User: The target is bacterial oligoendopeptidase F.

Target sequence: MENDIKKLDSFKGHLHTSSHTLLNCLLLEEELLMTLTKLYSYASLKESTDRTNPSIQANSSKISALWTKVHTALSFIHNEILIFGEGTIEKYLTEETKLEPFRKSLLEILQKRQHTLHPLQ

Starting minibinder: SKEKLKRIKALRELAKDLEEVIKTAETSEEVKRRVNEVFEKHKEIIEKMPALKLQKKYAKQFLEIAPLRKQKVFMKEFVKIIEFVIEQEKAS

A model of the two together, with the target as the first chain:
């Protein structure tokens, strides 16, 4: 988890560099979110079986801190995509077929751009 | 008992409603909206089950940051937790 968060720092400011760079960042995001999903699931199941264990309270605090850390670490991805040049996402989707699973998410970000940042177009 | 069967039926309906969101939602905002509607519809049974109460809290956090693809993965895991709770009810 911590190593993956540190790897995200190497992508900051660079998502516009190439479709390969964007893909690698999105794959790392997926890995982090899958790990977080597993931790949430374990915490929920543990809560149902042992509510009096002090280690359960410690886990709840760790999960909250981790959520904040992951949320903060991932925030640059959305913000950098918002400032991509017009047509860049479609170009990247054409160049790199491995980006296809991310198409709907990427286009949704661009839709929000029309509502918030599109004054330059 | 009669009350156990009612709880199992409610849990199955909750799982069915979440699976429908997973199957048909097309945007991350649609997932967030429809999942919240399902949580309100089933709030009585969710509040009775500690695992589901906690997972609901985590779902609201996770859905705020995750793209559509990962939101659906998370909600599939939520359905698996519901299935586990159903089996615990049957065994008790």
């Amino acid at each position: 988890m911590e190593n993956d968060i540190k790897k995200l720092d190497s992508f900051k400011g660079h998502l516009h560099t190439s479709s390969h760079t964007l893909l690698n960042c999105l794959l790392l995001e997926e890995e982090l979110l899958m790990t977080l999903t597993k931790l949430y699931s374990y915490a929920s199941l543990k809560e149902s079986t042992d509510r009096t264990n002090p280690s359960i309270q410690a886990n709840s605090s760790k999960i909250s801190a981790l959520w904040t850390k992951v949320h903060t670490a991932l925030s640059f991805i959305h913000n950098e995509i918002l400032i991509f040049g017009e047509g860049t996402i479609e170009k990247y989707l054409t160049e790199e077929t491995k980006l296809e699973p991310f198409r709907k998410s990427l286009l949704e970000i661009l839709q929000k751009r029309q509502h918030t940042l599109h004054p330059l177009q | 008992s009669k009350e156990k069967l009612k709880r199992i039926k409610a849990l199955r309906e909750l799982a069915k409603d979440l699976e429908e969101v997973i199957k048909t939602a097309e945007t991350s905002e649609e997932v967030k909206r429809r999942v919240n509607e399902v949580f309100e519809k089933h709030k009585e049974i969710i509040e009775k089950m500690p695992a589901l109460k906690l997972q609901k809290k985590y779902a609201k956090q996770f859905l705020e940051i995750a793209p559509l693809r990962k939101q659906k993965v998370f909600m599939k895991e939520f359905v698996k937790i519901i299935e586990f709770v159903i089996e615990q009810e049957k065994a008790s």

All structures and binding effects discussed here are predictions, not measurements.

What does S92Q do at the binder's C-terminus?

Reply: It is predicted to be neutral, so the starting design remains the incumbent. Neither side chain keeps in contact with the target, although binder A51 gains a contact with target S48.

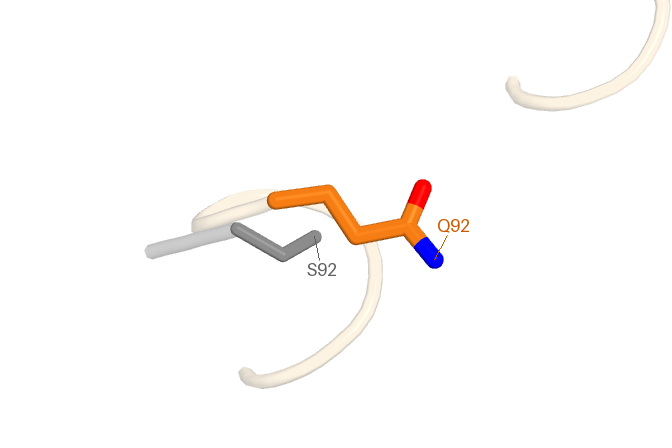
S92Q, with the old side chain gray and the new one orange; target residues, blue in close-ups, are too distant to appear. Here and below, any dashes link polar atoms that lie close in one sampled model; the description keeps to bonds found in a majority of the models.

User: What about R69L in helix 4?

Reply: Predicted affinity falls, and R69 stays. Arginine lies against target E30 and P101 and forms a salt bridge with E30. Leucine only grazes P101, and binder L68 and E77 lose contacts too. Binder K70 picks up a bridge to E30, apparently without making up the loss.

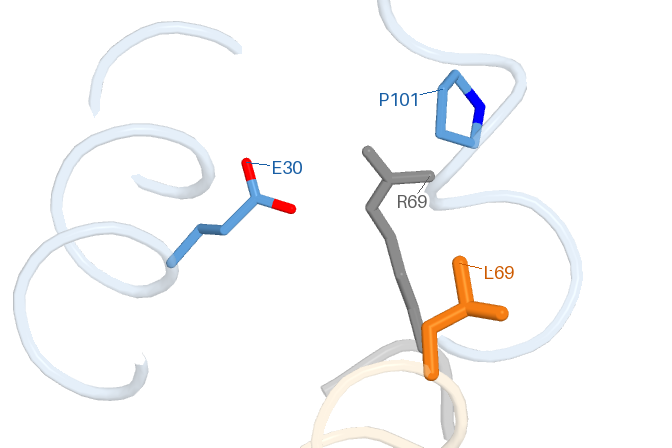
R69L beside target E30 and P101.

User: And F74W, in the same helix?

Reply: This is expected to be a weaker binder and is dropped. Both rings rest against target T37 and Y40, so the contacts do not explain it. The larger indole may fit less comfortably.

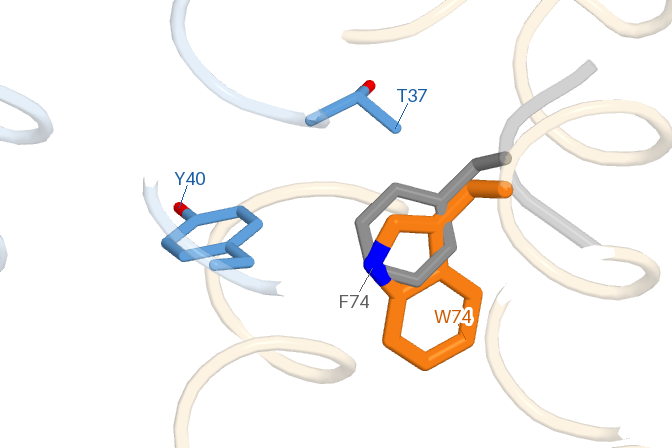
F74W with target T37 and Y40.

User: How does S28Y+F84Y fare?

Reply: The modelled interface deteriorates sharply, and the pair is discarded. In the incumbent, S28 in helix 2 hydrogen-bonds to target E108 through backbone and side chain, while F84 in helix 4 covers target L45. The variant cannot be placed reliably on the target. Tyrosine may be too large for the serine's site, but this step does not separate the replacements.

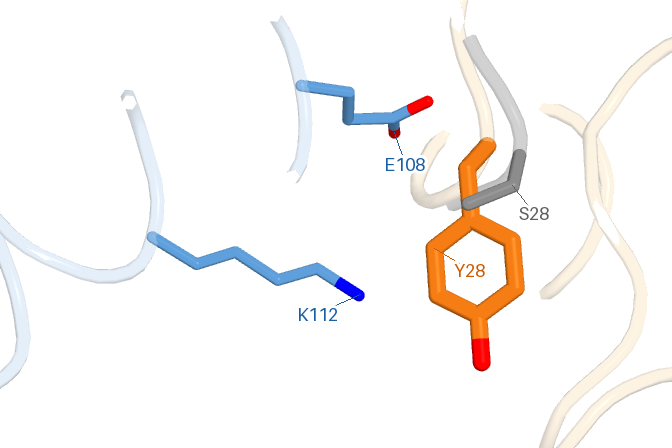
S28Y near target E108 and K112.

User: What happens with F74N?

Reply: Predicted affinity is about unchanged, so F74 stays. Asparagine trades the ring's contacts with target T37 and Y40 for a hydrogen bond to T37. The site seems to accept a smaller polar group more readily than extra bulk.

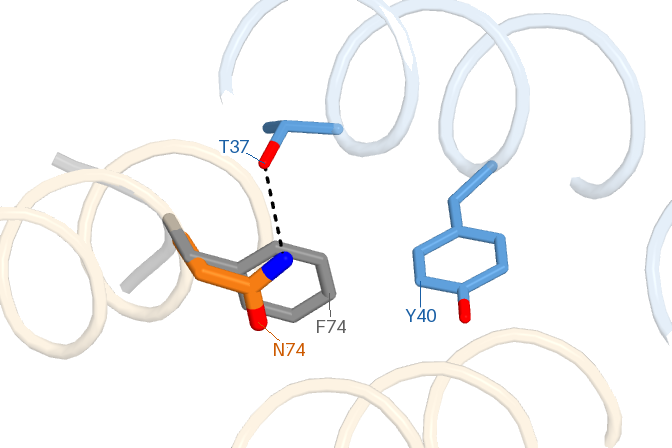
F74N with target T37 and Y40.

User: And V73P, next door in helix 4?

Reply: It is predicted to be beneficial and becomes the incumbent. Valine touches target M34, whereas proline has no lasting contact, and binder L68 leaves target K104. These losses cannot explain a gain. Proline restricts the backbone, which might favor a useful local shape.

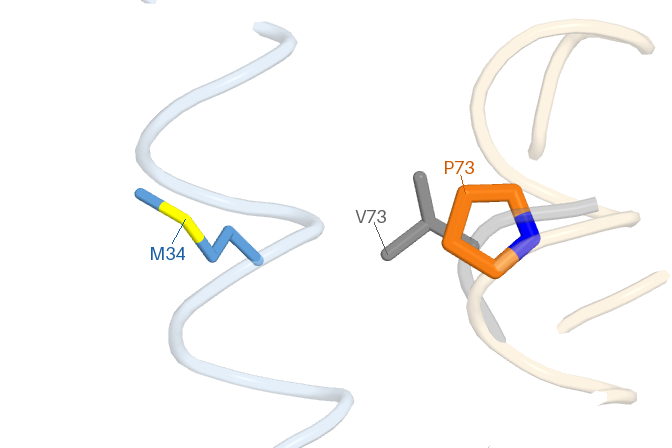
V73P beside target M34.

User: What does V31F do in helix 2?

Reply: Predicted affinity rises, and F31 is carried forward. Neither residue steadily touches the target, and binder R69 loses a contact with target F102. The benefit may therefore be indirect, perhaps through packing within the binder.

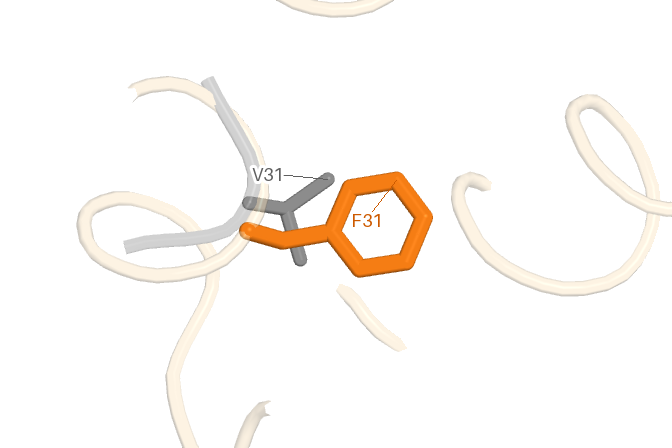
V31F, with no target residue near enough to draw.

User: How about Y58F in helix 3?

Reply: The replacement is predicted to be neutral and is not kept. Either ring nestles against target Y40, A43 and I63, suggesting that the hydroxyl is dispensable. Binder Q61 gains a hydrogen bond to target S64, while binder R69 loses its packing against target E30.

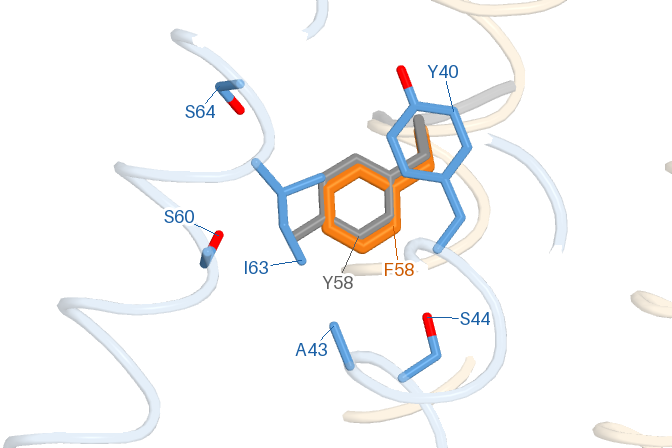
Y58F among target Y40, A43, I63 and their neighbors.

User: And Y58R+I81A?

Reply: This design is predicted to bind far worse, and the incumbent stands. No dependable binding arrangement emerges. Arginine brings charge to the largely nonpolar site of binder Y58, and alanine shortens the helix 4 side chain that meets target S41 and L45. Either or both could be responsible.

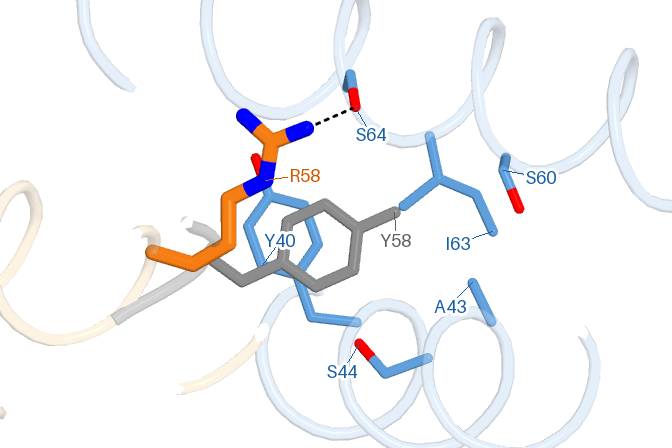
Y58R among target Y40, A43, I63 and their neighbors.

User: What does F84I do?

Reply: It is predicted to be strongly deleterious, so F84 stays. Phenylalanine now spans target L45 and T49, while isoleucine reaches only L45. Binder R69 also loses packing against target E30. A branched side chain may cover this patch less well than a broad, flat ring, although both are hydrophobic.

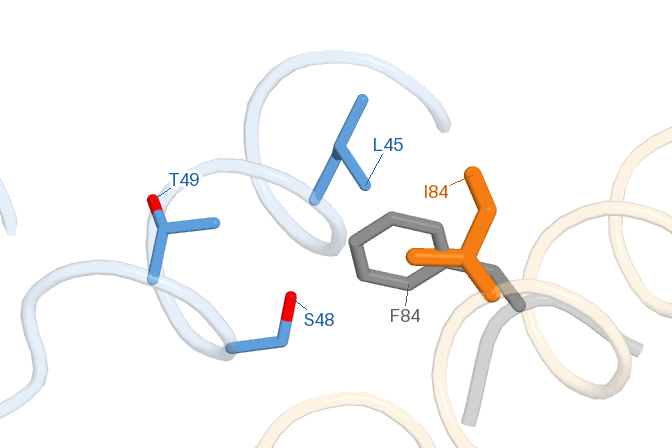
F84I near target L45, S48 and T49.

User: What comes of H42Y+K70P?

Reply: The modelled interface improves, and both replacements join the incumbent. Position 42 in helix 2 has no stable target contact either way. At the start of helix 4, proline keeps lysine's contact with target L33 but gives up target E30. Binder L54, R69 and P73 gain contacts with target S44, F102 and M34 respectively, while R69 loses packing against E30. Proline often suits a helix's first turn and may settle this one, but neither replacement can be credited alone.

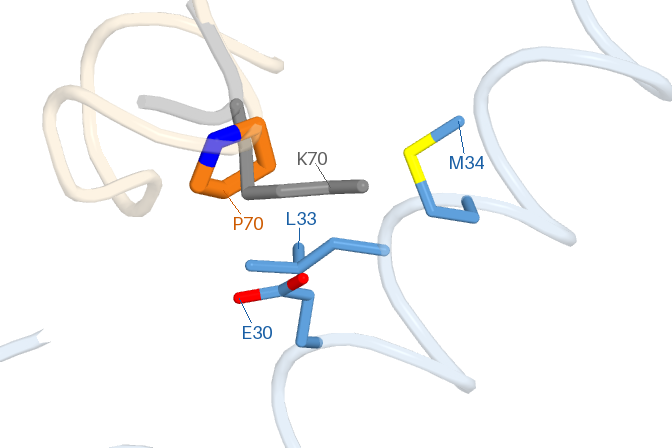
K70P beside target E30, L33 and M34.

User: And Q61M in helix 3?

Reply: It is predicted to bind worse, so Q61 is retained. Glutamine hydrogen-bonds to target Y40 and leans on target W67. Methionine still meets W67, adding a backbone hydrogen bond there, but loses the bond to Y40. Binder L54 and F62 lose target S44 and L36 respectively, and binder E29 sits near the like-charged target E108. The amide probably helps position the helix.

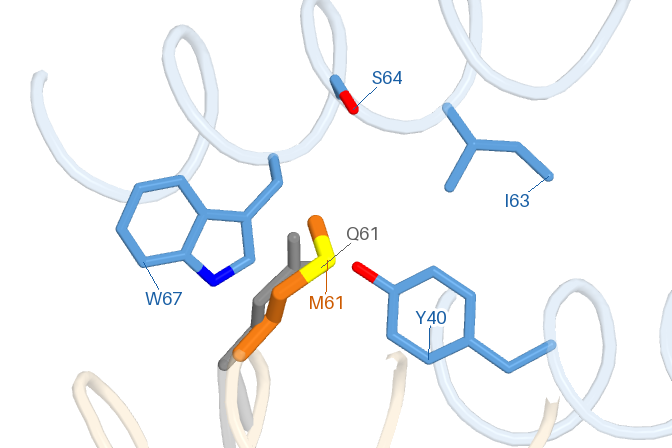
Q61M with target Y40, I63, S64 and W67.

User: How does I65V+F84Y compare?

Reply: Predicted affinity holds about level, and the incumbent stays. In helix 3, valine keeps isoleucine's contacts with target W67 and H71 but not L33. Tyrosine keeps target L45 and loses T49. F84I loses T49 too, so its large decline more plausibly reflects the missing ring. This step also casts suspicion on S28Y in the earlier pair, though the surrounding sequence differs.

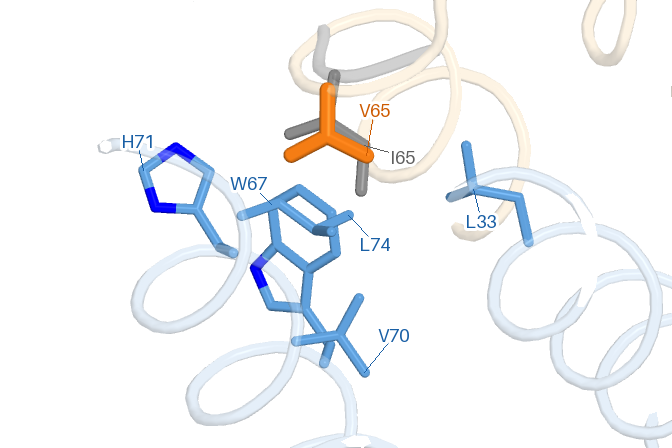
I65V near target L33, W67 and H71.

User: What about K6E+L11M in helix 1?

Reply: Together they are predicted to be neutral, and neither is adopted. These positions have no persistent target contact before or after. Binder E29 approaches target E108 and binder L54 loses target S44, without evident net cost. Both shifts also accompany Q61M, so they are unlikely to explain that decline by themselves.

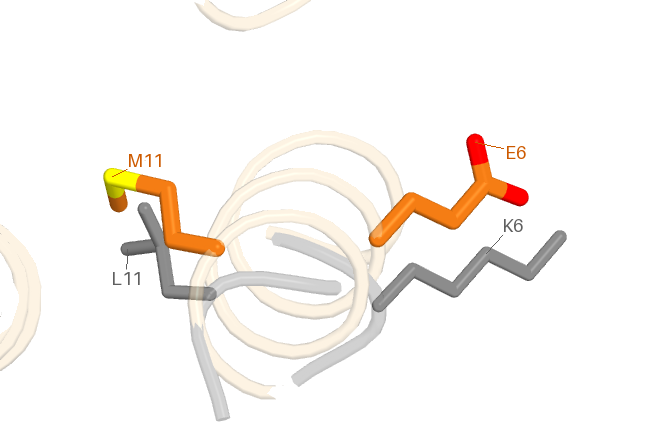
K6E+L11M, with no target residue near enough to draw.

User: And E77S in helix 4?

Reply: It is expected to bind about as well, and E77 stays. Glutamate rests against target T37, whereas serine hydrogen-bonds to target S41. Binder L54 again loses target S44. The new polar contact may offset what is given up.

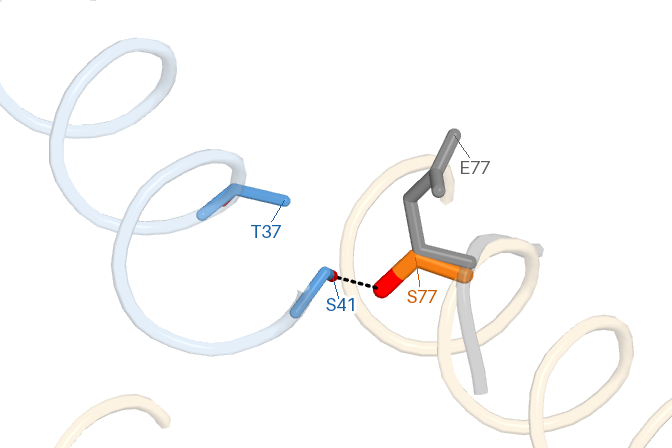
E77S with target T37 and S41.

User: What does F62T+F74N do?

Reply: Predicted affinity falls steeply, and the pair is rejected. F62 in helix 3 fits against target L33, L36 and Y40, but threonine only brushes these and their neighbors. Asparagine scarcely reaches target T37, where F74 covers both T37 and Y40. Binder S28 and E29 lose their hydrogen bonds to target E108, and new contacts from binder T27, P67 and L68 suggest a shifted binder. F74N alone is neutral in an earlier incumbent, so F62T is the likelier cause, though removing both rings may compound the damage.

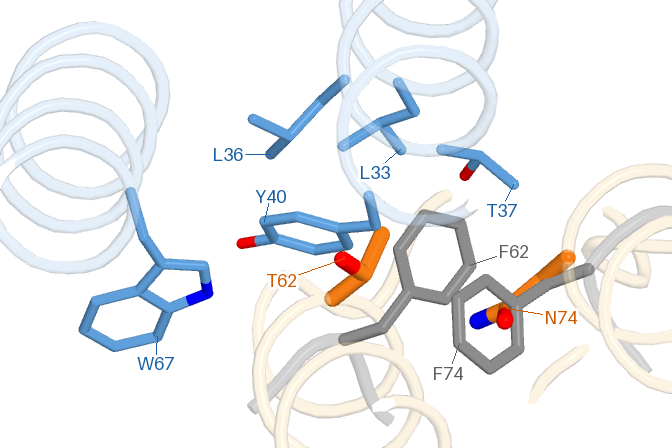
F62T+F74N among target L33, L36, T37, Y40 and W67.

User: Which design comes out best?

Reply: The incumbent carrying V31F+H42Y+K70P+V73P is expected to be a much stronger binder than the start, and its interface is modelled with confidence.

Final sequence: SKEKLKRIKALRELAKDLEEVIKTAETSEEFKRRVNEVFEKYKEIIEKMPALKLQKKYAKQFLEIAPLRPQKPFMKEFVKIIEFVIEQEKAS

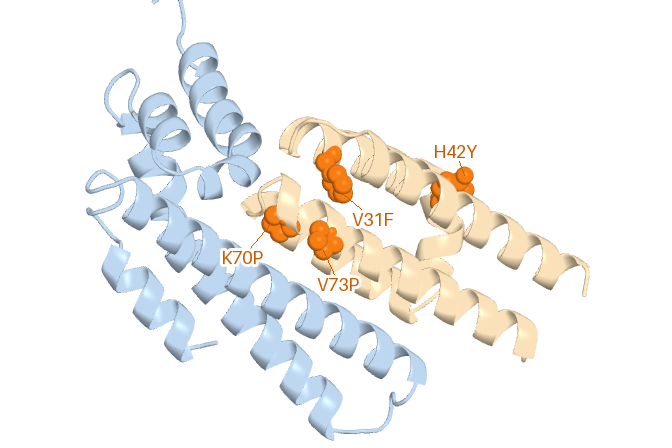
The final complex, with the target pale blue, the binder pale orange and the side chains of V31F+H42Y+K70P+V73P as orange spheres.

User: What does this target want from a binder?

Reply: The predictions favor hydrophobic coverage of its helices, edged by polar contacts. Aromatic rings suit binder position 58 against target Y40, A43 and I63, position 62 against target L33, L36 and Y40, and position 84 against target L45. Binder I65 and I81 extend that surface. The favored polar partners are binder Q61 for target Y40, binder R69 for target E30, and probably a small residue like binder S28 for target E108. Binder positions 74 and 77 each tolerate a small hydrogen-bonding side chain.

The predicted gains come with prolines early in helix 4 and aromatic residues in helix 2 that lack steady target contact, hinting that the binder's own shape matters, though P70 and Y42 are only seen together. The predictions argue against leucine at 69, methionine at 61, tryptophan at 74 and especially isoleucine at 84. On the less direct evidence of paired replacements, they also discourage bulk at 28, charge at 58, and small side chains at 62 or 81.